# A nanobody against inositol monophosphatase

Our target is an inositol monophosphatase from Pseudomonadota: MIRETAAAELLPRFRNLSRDDVRQKRPNDFVTVADVAAEQRLASGLAKILPGVPVVGEEAVEDDAGLLDLIGRPGEMCWIVDPLDGTANFAAGRATFAIIVALVADGRTIGGWIFDVPNGRMAMALVGQGVTLDGTAVVGAPSVRSSAGFVGYRIRKAFDRQLPAVRRRGLGSVSTLRCAGIEYLEILAGRASFSIYRRTKPWDHAAGALMLAEAGGGAVRFDGGDYGPAQPIDAGLIGAPSQQALADVRAAFDALELPLLQPEED

Our starting binder is a nanobody: QVQLVESGGGLVQSGDSLRLSCTASGRTSSILLSGWYRQAPGKRRELVADILSERFINYADSVKGRFTISRDNTKDTVYLQMNSLKPEDTAVYYCNAFIGSELESYWGKGTQVTVSS

Backbone model:
């Protein structure tokens, strides 16, 4: 179903959009006809898989923020969908974008899927059953100081101002692909060892946080609390594929004296 | 392919008990969630109970305290113990298994439960 959505709604439109097919919602925040069509197709397919389970999509929440209240209800399930993670990349013709799906039950993520559309890579995790990348089990490596990591663009200025201190703490090169889904896949593939995000929209992070936990690591808020898909969007998130790597990046983050940054616009 | 077979339905009187069983065969290694749904004539299919683990079980409000779901992973079998049955429980009961690795839901053909007043 996820692969079929990509083939029907994303790939035919990639590098084939007109000006009228793209709209800027906010600075650095875009939506295309592909996002809307993919979300509608995913919502329809997921409703057939688990009848009566609501779907919380990124684009639907833009029209009705009250849908966020469906996440985290005790004893209830919902799907969380990002039909096109990396919309700015997609609109610019850059081949770095993903579909992200999460299943939440009783406020906890129990299933996650990240599909790298241009490259055809699928990561998936089920709670208590580990994580796979293209069918191969992933187990996170121990911490490697000076390893590469991903830092979301909203906090990147603070890291750049402290670059010498970042390097002294063993946080090697930091970057962004402007696509959280692909960033999680790069961590699972062993090409990066941590992620740090200021804003934690559930459709970007619910699946990836589960995958890091199932690899043997985890994801924690800036205040030290555990990730949950209903957490405040500005609570922050530090993720790593092993507990040792998580402890190391956490300690390095805390030692940099990065105060809770005020949100950038949007 | 996964196949689900329900058993244990029948005609009973109000206040009676029934135990439904659902056995999965085929590729069952990635079953994340198992459950029971029911559909009365002219109504939508509704969740009755589902189970992820012994620590995560959901019931519809209308059956809480009367129905108990359980799962035996060694037999790939899900059970629904239905106590204190009411005429309102009359429906076709469908077994469901969610196969997370394929993002698919599988359904049994259903078993009829009829509760006479």
């Amino acid at each position: 179903m996820i692969r079929e959505t990509a083939a029907a709604e994303l790939l035919p439109r990639f590098r084939n959009l007109s000006r009228d097919d793209v709209r800027q919602k906010r600075p650095n925040d875009f939506v295309t006809v592909a996002d809307v069509a993919a979300e509608q197709r995913l919502a329809s397919g997921l409703a057939k898989i688990l009848p009566g389970v609501p779907v919380v999509g990124e684009e639907a929440v833009e029209d009705d923020a009250g849908l966020l209240d469906l996440i985290g209800r005790p004893g209830e399930m919902c799907w969380i969908v990002d039909p096109l993670d990396g919309t700015a990349n997609f609109a610019a013709g850059r081949a770095t974008f993903a579909i992200i799906v999460a299943l939440v039950a009783d406020g906890r993520t129990i299933g996650g899927w990240i599909f790298d559309v241009p490259n055809g890579r699928m990561a998936m995790a089920l709670v208590g059953q580990g994580v796979t990348l293209d069918g191969t089990a992933v187990v996170g490596a121990p911490s490697v100081r000076s390893s590469a990591g991903f830092v979301g663009y909203r906090i990147r200025k603070a890291f750049d101002r402290q670059l010498p201190a970042v390097r002294r703490r063993g946080l090697g090169s930091v970057s962004t692909l402007r696509c959280a889904g692909i960033e999680y896949l790069e961590i699972l593939a062993g090409r990066a060892s941590f992620s740090i995000y200021r804003r934690t929209k559930p459709w970007d992070h619910a699946a990836g946080a589960l995958m890091l936990a199932e690899a043997g690591g985890g994801a924690v808020r800036f205040d030290g609390g555990d990730y949950g898909p209903a957490q405040p969007i500005d609570a922050g998130l530090i993720g790593a594929p092993s507990q040792q790597a998580l402890a190391d990046v956490r300690a390095a983050f805390d030692a940099l004296e990065l105060p809770l940054l005020q949100p950038e616009e949007d | 392919q996964v196949q689900l077979v329900e058993s244990g339905g029948g005609l009973v009187q109000s206040g009676d008990s029934l135990r439904l069983s659902c056995t999965a065969s085929g590729r069952t290694s990635s079953i994340l969630l198992s459950g029971w749904y029911r559909q009365a004539p002219g109504k939508r299919r509704e969740l009755v109970a589902d189970i992820l683990s012994e620590r995560f079980i959901n019931y519809a409000d209308s059956v809480k305290g009367r129905f108990t779901i359980s799962r035996d992973n060694t037999k790939d079998t899900v059970y629904l113990q239905m106590n204190s049955l009411k005429p309102e429980d009359t429906a076709v009961y469908y077994c469901n298994a969610f196969i997370g690795s394929e993002l698919e839901s599988y359904w049994g053909k259903g078993t009829q439960v009829t509760v006479s007043s």

Everything we will see, structures and outcomes alike, comes from computation and not from experiment. Numbering runs sequentially along each chain, with no antibody scheme.

The site is largely hydrophobic. The target's helices supply Ile2, Leu46 and Ile49, its strands Met77, Trp79, Ile110, Trp113 and Leu126, and its loops Met1, Leu50 and Pro51. Edited residues always belong to the binder, and each round is compared with the best design so far.

## CDR3 and the surface around target Trp113

We begin with Leu103 to Gln and Ser105 to Arg. The leucine rests against target Met1, Ile2, Trp79 and Trp113, while the serine grazes Ile49. The pair is predicted to impair binding, and we drop it. No reliable pose emerges; polar groups may suit this greasy patch poorly.

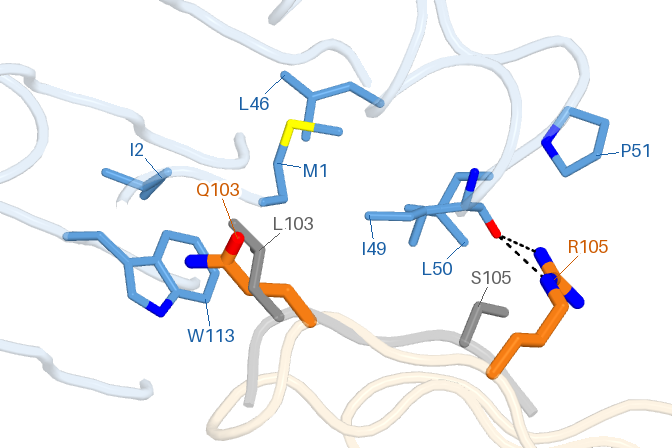
Leu103 to Gln and Ser105 to Arg near target Ile2, Ile49 and Trp113, with old side chains gray, new ones orange and target residues blue. Dashes in these pictures mark polar contacts in a single prediction; the text counts only contacts that most of the models share.

Round two tries Phe56 to Leu and Phe98 to Asp. Phe56 touches target Ala105 and Asp106, and Phe98 touches Ile49, Trp79 and Trp113. This variant is predicted to bind worse and is set aside. Its placement is uncertain, but a charge among hydrophobic residues is a plausible cause.

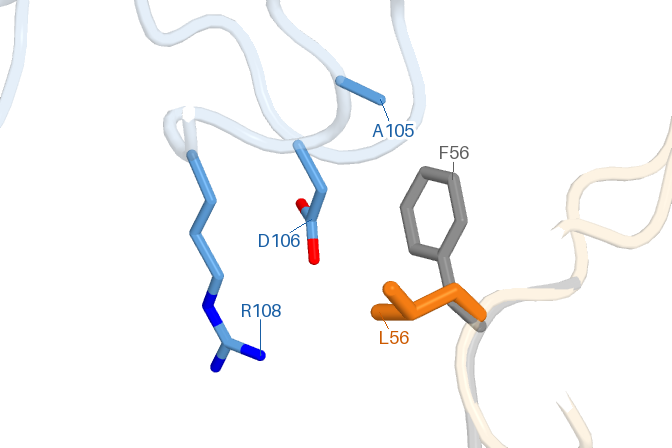
Phe56 to Leu, laid onto the earlier pose, near target Ala105, Asp106 and Arg108.

Next come Gly100 to Met and Glu104 to Val. The glycine's backbone hydrogen-bonds to target Trp113; the glutamate has no lasting contact. Predicted binding is about the same, so we keep the starting design. Methionine reaches target Leu103, Ile110, Gly111, Trp113 and Leu126, and valine brushes Ile49. Binder Leu32 and Leu103 lose contacts, perhaps cancelling the gain.

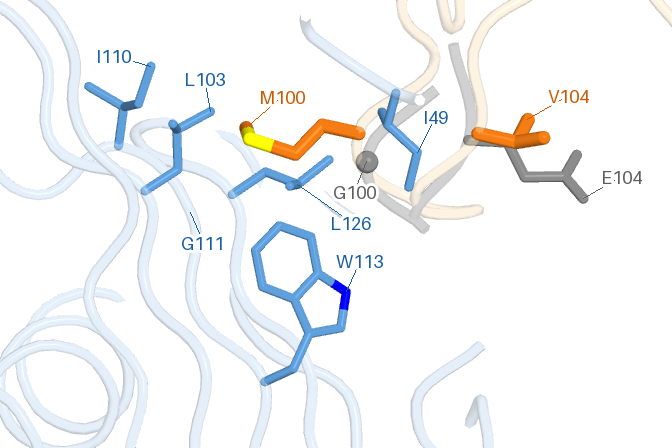
Gly100 to Met and Glu104 to Val beside target Ile49, Ile110, Trp113 and Leu126.

Round four makes Leu32 to Trp, in CDR1, and Leu103 to Trp. The first leucine touches target Leu126, and the second Met1, Ile2, Trp79 and Trp113. Together the edits are expected to enhance affinity, and both carry forward. The pose shifts, with Trp32 adding target Leu103, Ile110 and Gly111, and Trp103 adding Leu46, Ile49 and Val101. Broader rings probably cover more hydrophobic surface, though we cannot divide the credit.

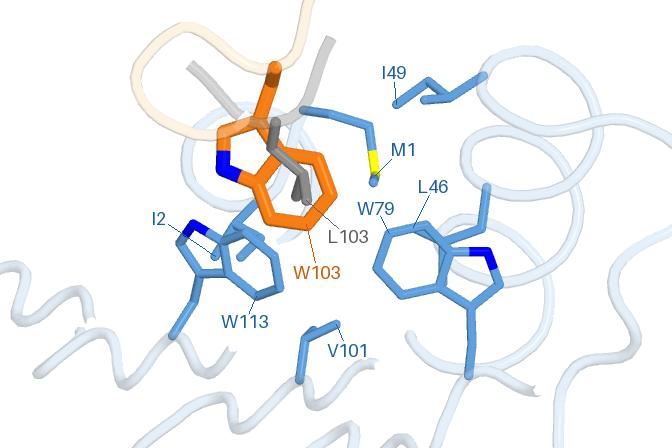
Leu103 to Trp among target Ile2, Leu46, Ile49, Trp79 and Trp113.

## The CDR3 tip and the edge of CDR2

Now we try Gly100 to Ala, where the glycine only skims target Trp113, Met124 and Leu126. The edit is predicted to improve binding, and we keep it. Alanine meets target Leu126, and binder Trp32 gains Trp113. A methyl group may fill a small gap while steadying the loop.

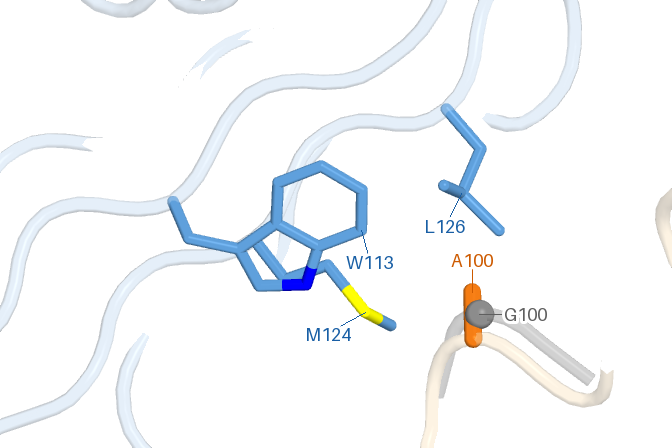
Gly100 to Ala beside target Trp113, Met124 and Leu126.

Round six is Ile57 to Lys, at a CDR2 position with no persistent target contact. Expected affinity is essentially unchanged, and isoleucine stays. Lysine finds no partner either, which probably explains the indifference.

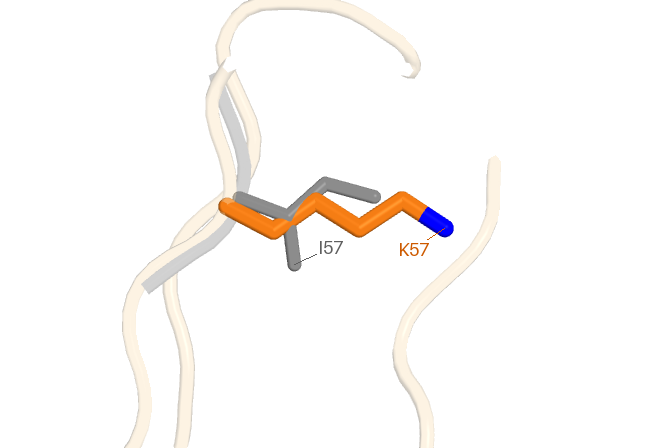
Ile57 to Lys, with no target residue close enough to draw.

Then comes Ala100 to Phe, replacing the methyl against target Leu126. The design is predicted to bind far worse, so alanine remains. The ring touches target Trp79, Leu103, Trp113 and Leu126, but in a different pose. Flexible methionine was tolerated in an earlier design; a rigid ring may not fit now that the binder carries its new tryptophans.

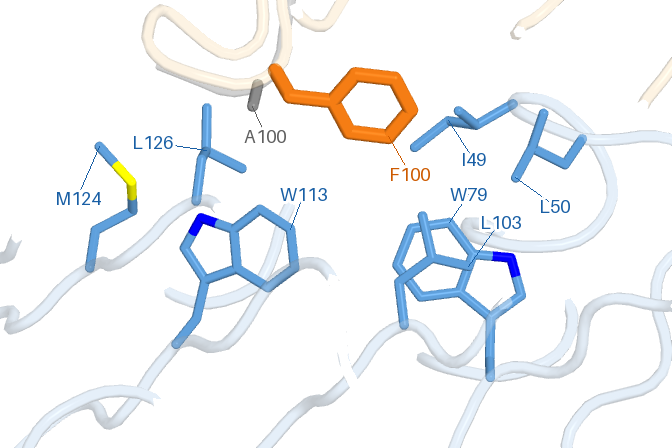
Ala100 to Phe near target Trp79, Leu103, Trp113 and Leu126.

Round eight pairs Phe98 to Val with Ser101 to Arg. The phenylalanine lies against target Ile49, Leu50 and Trp79, and the serine just reaches Met124. These edits are expected to reduce affinity sharply and are discarded. Arginine contacts target Met124, but valine loses Trp79 and only brushes Ile49 and Leu50. It is probably too short, although arginine may contribute.

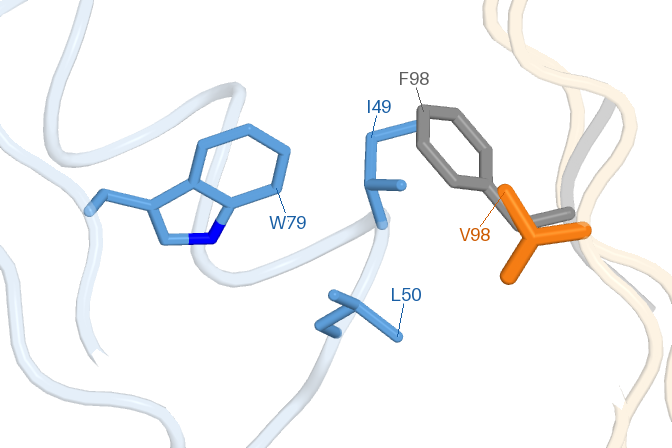
Phe98 to Val beside target Ile49, Leu50 and Trp79.

## CDR2, target Met77 and the Trp79 pocket

We turn to Phe56 to Pro and Trp103 to Phe. Phe56 now touches target Arg108 and Ile110, while Trp103 sits among Met1, Ile2, Leu46, Ile49, Trp79 and Trp113. The pair is predicted to bind better and becomes the best design so far. Phe103 keeps those neighbours and adds target Val101. Proline makes no steady contact, but binder Ile57 now meets target Met77 and Ala105. A reshaped CDR2, a snugger ring, or both could be responsible.

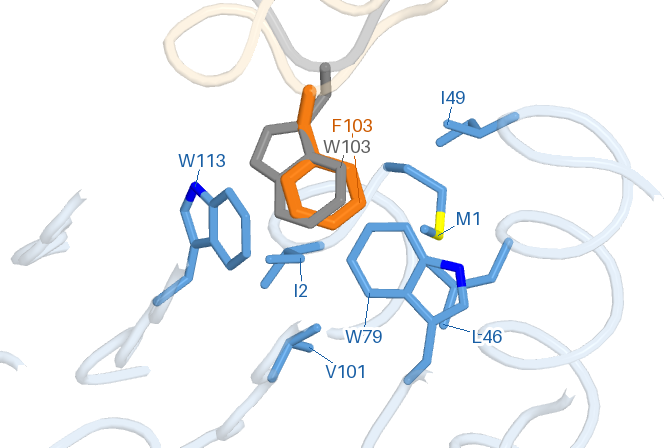
Trp103 to Phe among target Ile2, Leu46, Trp79, Val101 and Trp113.

Round ten applies Ile57 to Lys and Phe103 to Trp, changing the residue on target Met77 and Ala105 and the ring in the Trp79 pocket. This is predicted to impair binding severely, and neither edit stays. Tryptophan misses target Met1, Ile49 and Val101. Lysine only grazes target Asp106 and Ile110, and binder Asp50 and Asn58 also leave Met77. Lysine was neutral earlier, but here it removes a contact, which may matter.

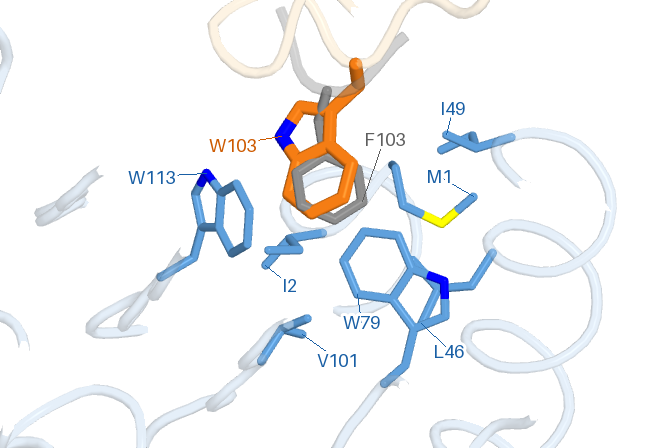
Phe103 to Trp among target Ile2, Leu46, Trp79 and Trp113.

Next are Asn58 to Gln and Ser101 to Gln. The asparagine leans on target Met77, and the serine lightly touches Met124. The variant is predicted to bind much worse, and we leave it. Gln58 hydrogen-bonds to the backbone of target Gly75, and Gln101 contacts Met124. However, the pose shifts, and binder Trp32 loses target Leu103, Gly111 and Trp113, a likely cost.

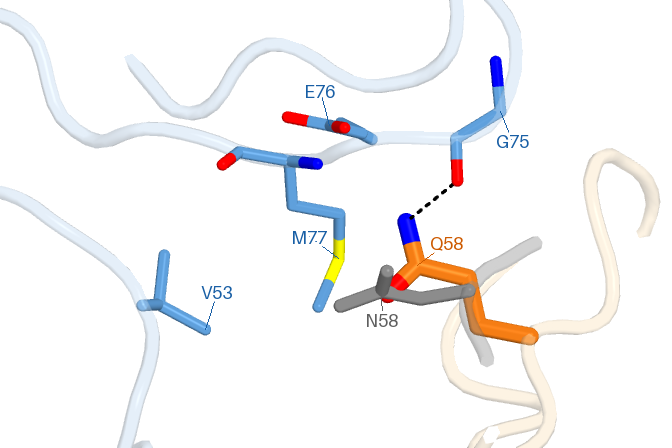
Asn58 to Gln near target Gly75, Glu76 and Met77.

Round twelve takes Asn58 to Gln alone, again changing a neighbour of target Met77. It too is expected to reduce affinity greatly, so asparagine stays. The Gly75 hydrogen bond returns, the pose shifts, and binder Trp32 loses target Leu103 and Trp113. This edit is therefore sufficient for a large loss, apparently trading hydrophobic packing for a peripheral bond.

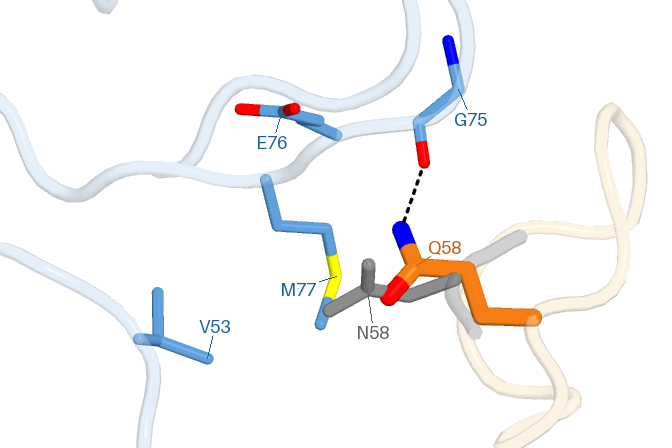
Asn58 to Gln on its own, beside target Gly75, Glu76 and Met77.

Now consider Ile57 to Arg and Ser105 to Phe. Isoleucine touches target Met77 and Ala105; serine touches Ile49 and hydrogen-bonds to its backbone. Binding is predicted to be far worse, and we keep neither. Arginine retains only target Met77, which binder Asp50 and Asn58 lose. Phenylalanine still meets target Ile49 but has no hydroxyl for the bond. Either change could be costly.

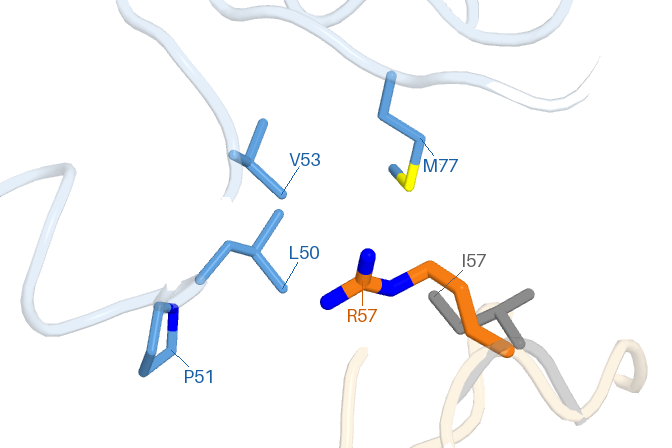
Ile57 to Arg near target Leu50, Pro51 and Met77, with the old binder laid onto the new pose.

## The aromatic contacts of CDR3 and CDR1

Round fourteen makes Phe98 to Ile and Ala100 to Asp. Phe98 contacts target Ile49, Trp79 and Trp113, while Ala100 touches Leu126 and hydrogen-bonds through its backbone to Trp113. The pair is predicted to impair binding greatly and is dropped. Without a dependable pose, we can only suspect the missing ring or a buried charge.

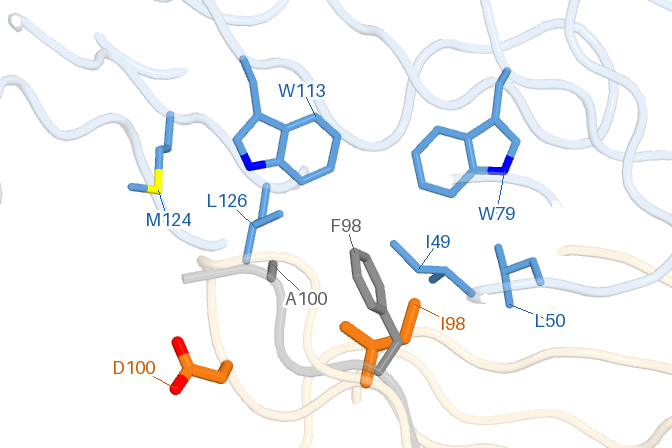
Phe98 to Ile and Ala100 to Asp near target Ile49, Trp79, Trp113 and Leu126.

We move to Leu33 to Tyr and Phe103 to Ile. Leucine rests on target Leu50 and Met77, and phenylalanine fills the Trp79 pocket. A large drop in affinity is expected, so both are discarded. Tyrosine keeps the same partners, but isoleucine holds only target Ile2 and Trp113. An underfilled pocket seems the likelier cause.

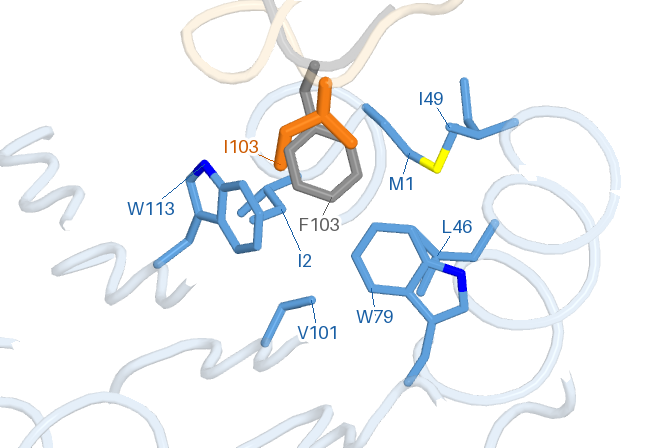
Phe103 to Ile near target Ile2, Leu46, Trp79 and Trp113.

Round sixteen combines Trp32 to Tyr with Ile57 to Met. Tryptophan spans target Leu103, Ile110, Gly111, Trp113 and Leu126, and isoleucine touches Met77 and Ala105. This design is predicted to bind worse and is not kept. Tyrosine hydrogen-bonds to the backbone of target Ile110 but packs only against Leu126, while methionine merely brushes Ala105. The bond apparently cannot repay the lost packing.

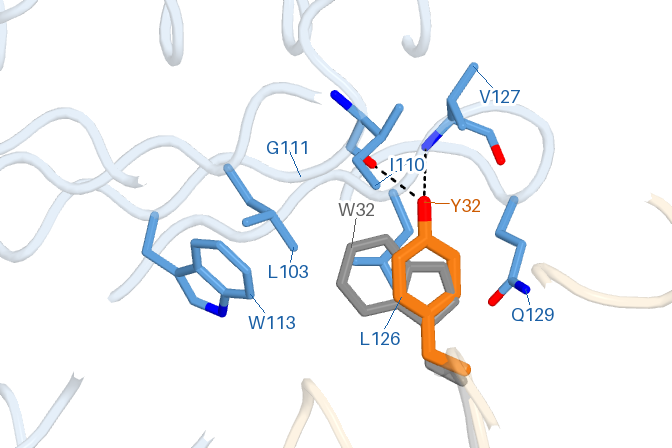
Trp32 to Tyr near target Leu103, Ile110, Trp113 and Leu126.

## What this target wants

The best design overall comes from round nine and carries Trp32, Pro56, Ala100 and Phe103: QVQLVESGGGLVQSGDSLRLSCTASGRTSSIWLSGWYRQAPGKRRELVADILSERPINYADSVKGRFTISRDNTKDTVYLQMNSLKPEDTAVYYCNAFIASEFESYWGKGTQVTVSS

It is predicted to bind far better than the starting nanobody, with a confidently modelled interface.

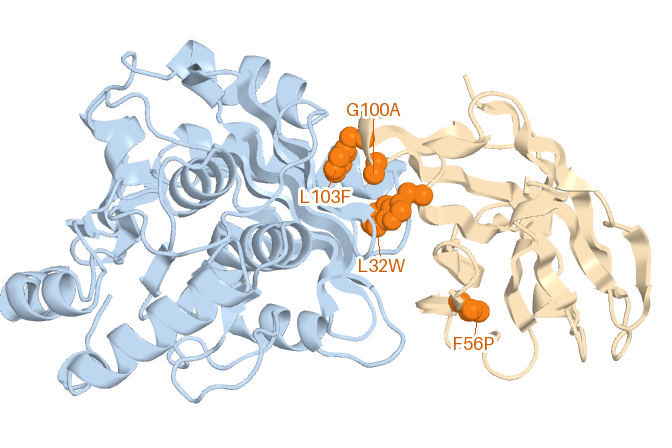
The final complex, with the target pale blue, the binder pale orange and the changed side chains as orange spheres.

The predictions favor aromatic binder residues over this hydrophobic surface: Trp32 across target Ile110 and Leu126, Phe98 against Ile49, Trp79 and Trp113, and Phe103 in the pocket lined by Ile2, Leu46 and Trp79. At binder position 100, they favor a small alanine.

Around that core, they favor Pro56 followed by a hydrophobic Ile57 and a compact Asn58 against target Met77, plus Ser105 bonding to the Ile49 backbone. Many of these preferences rest on paired edits, so individual contributions remain uncertain.

They argue against charges on the hydrophobic patch, aliphatic replacements for the binder's phenylalanines at 98 and 103, a bulky ring at 100, and new hydrogen bonds that come at the expense of packing.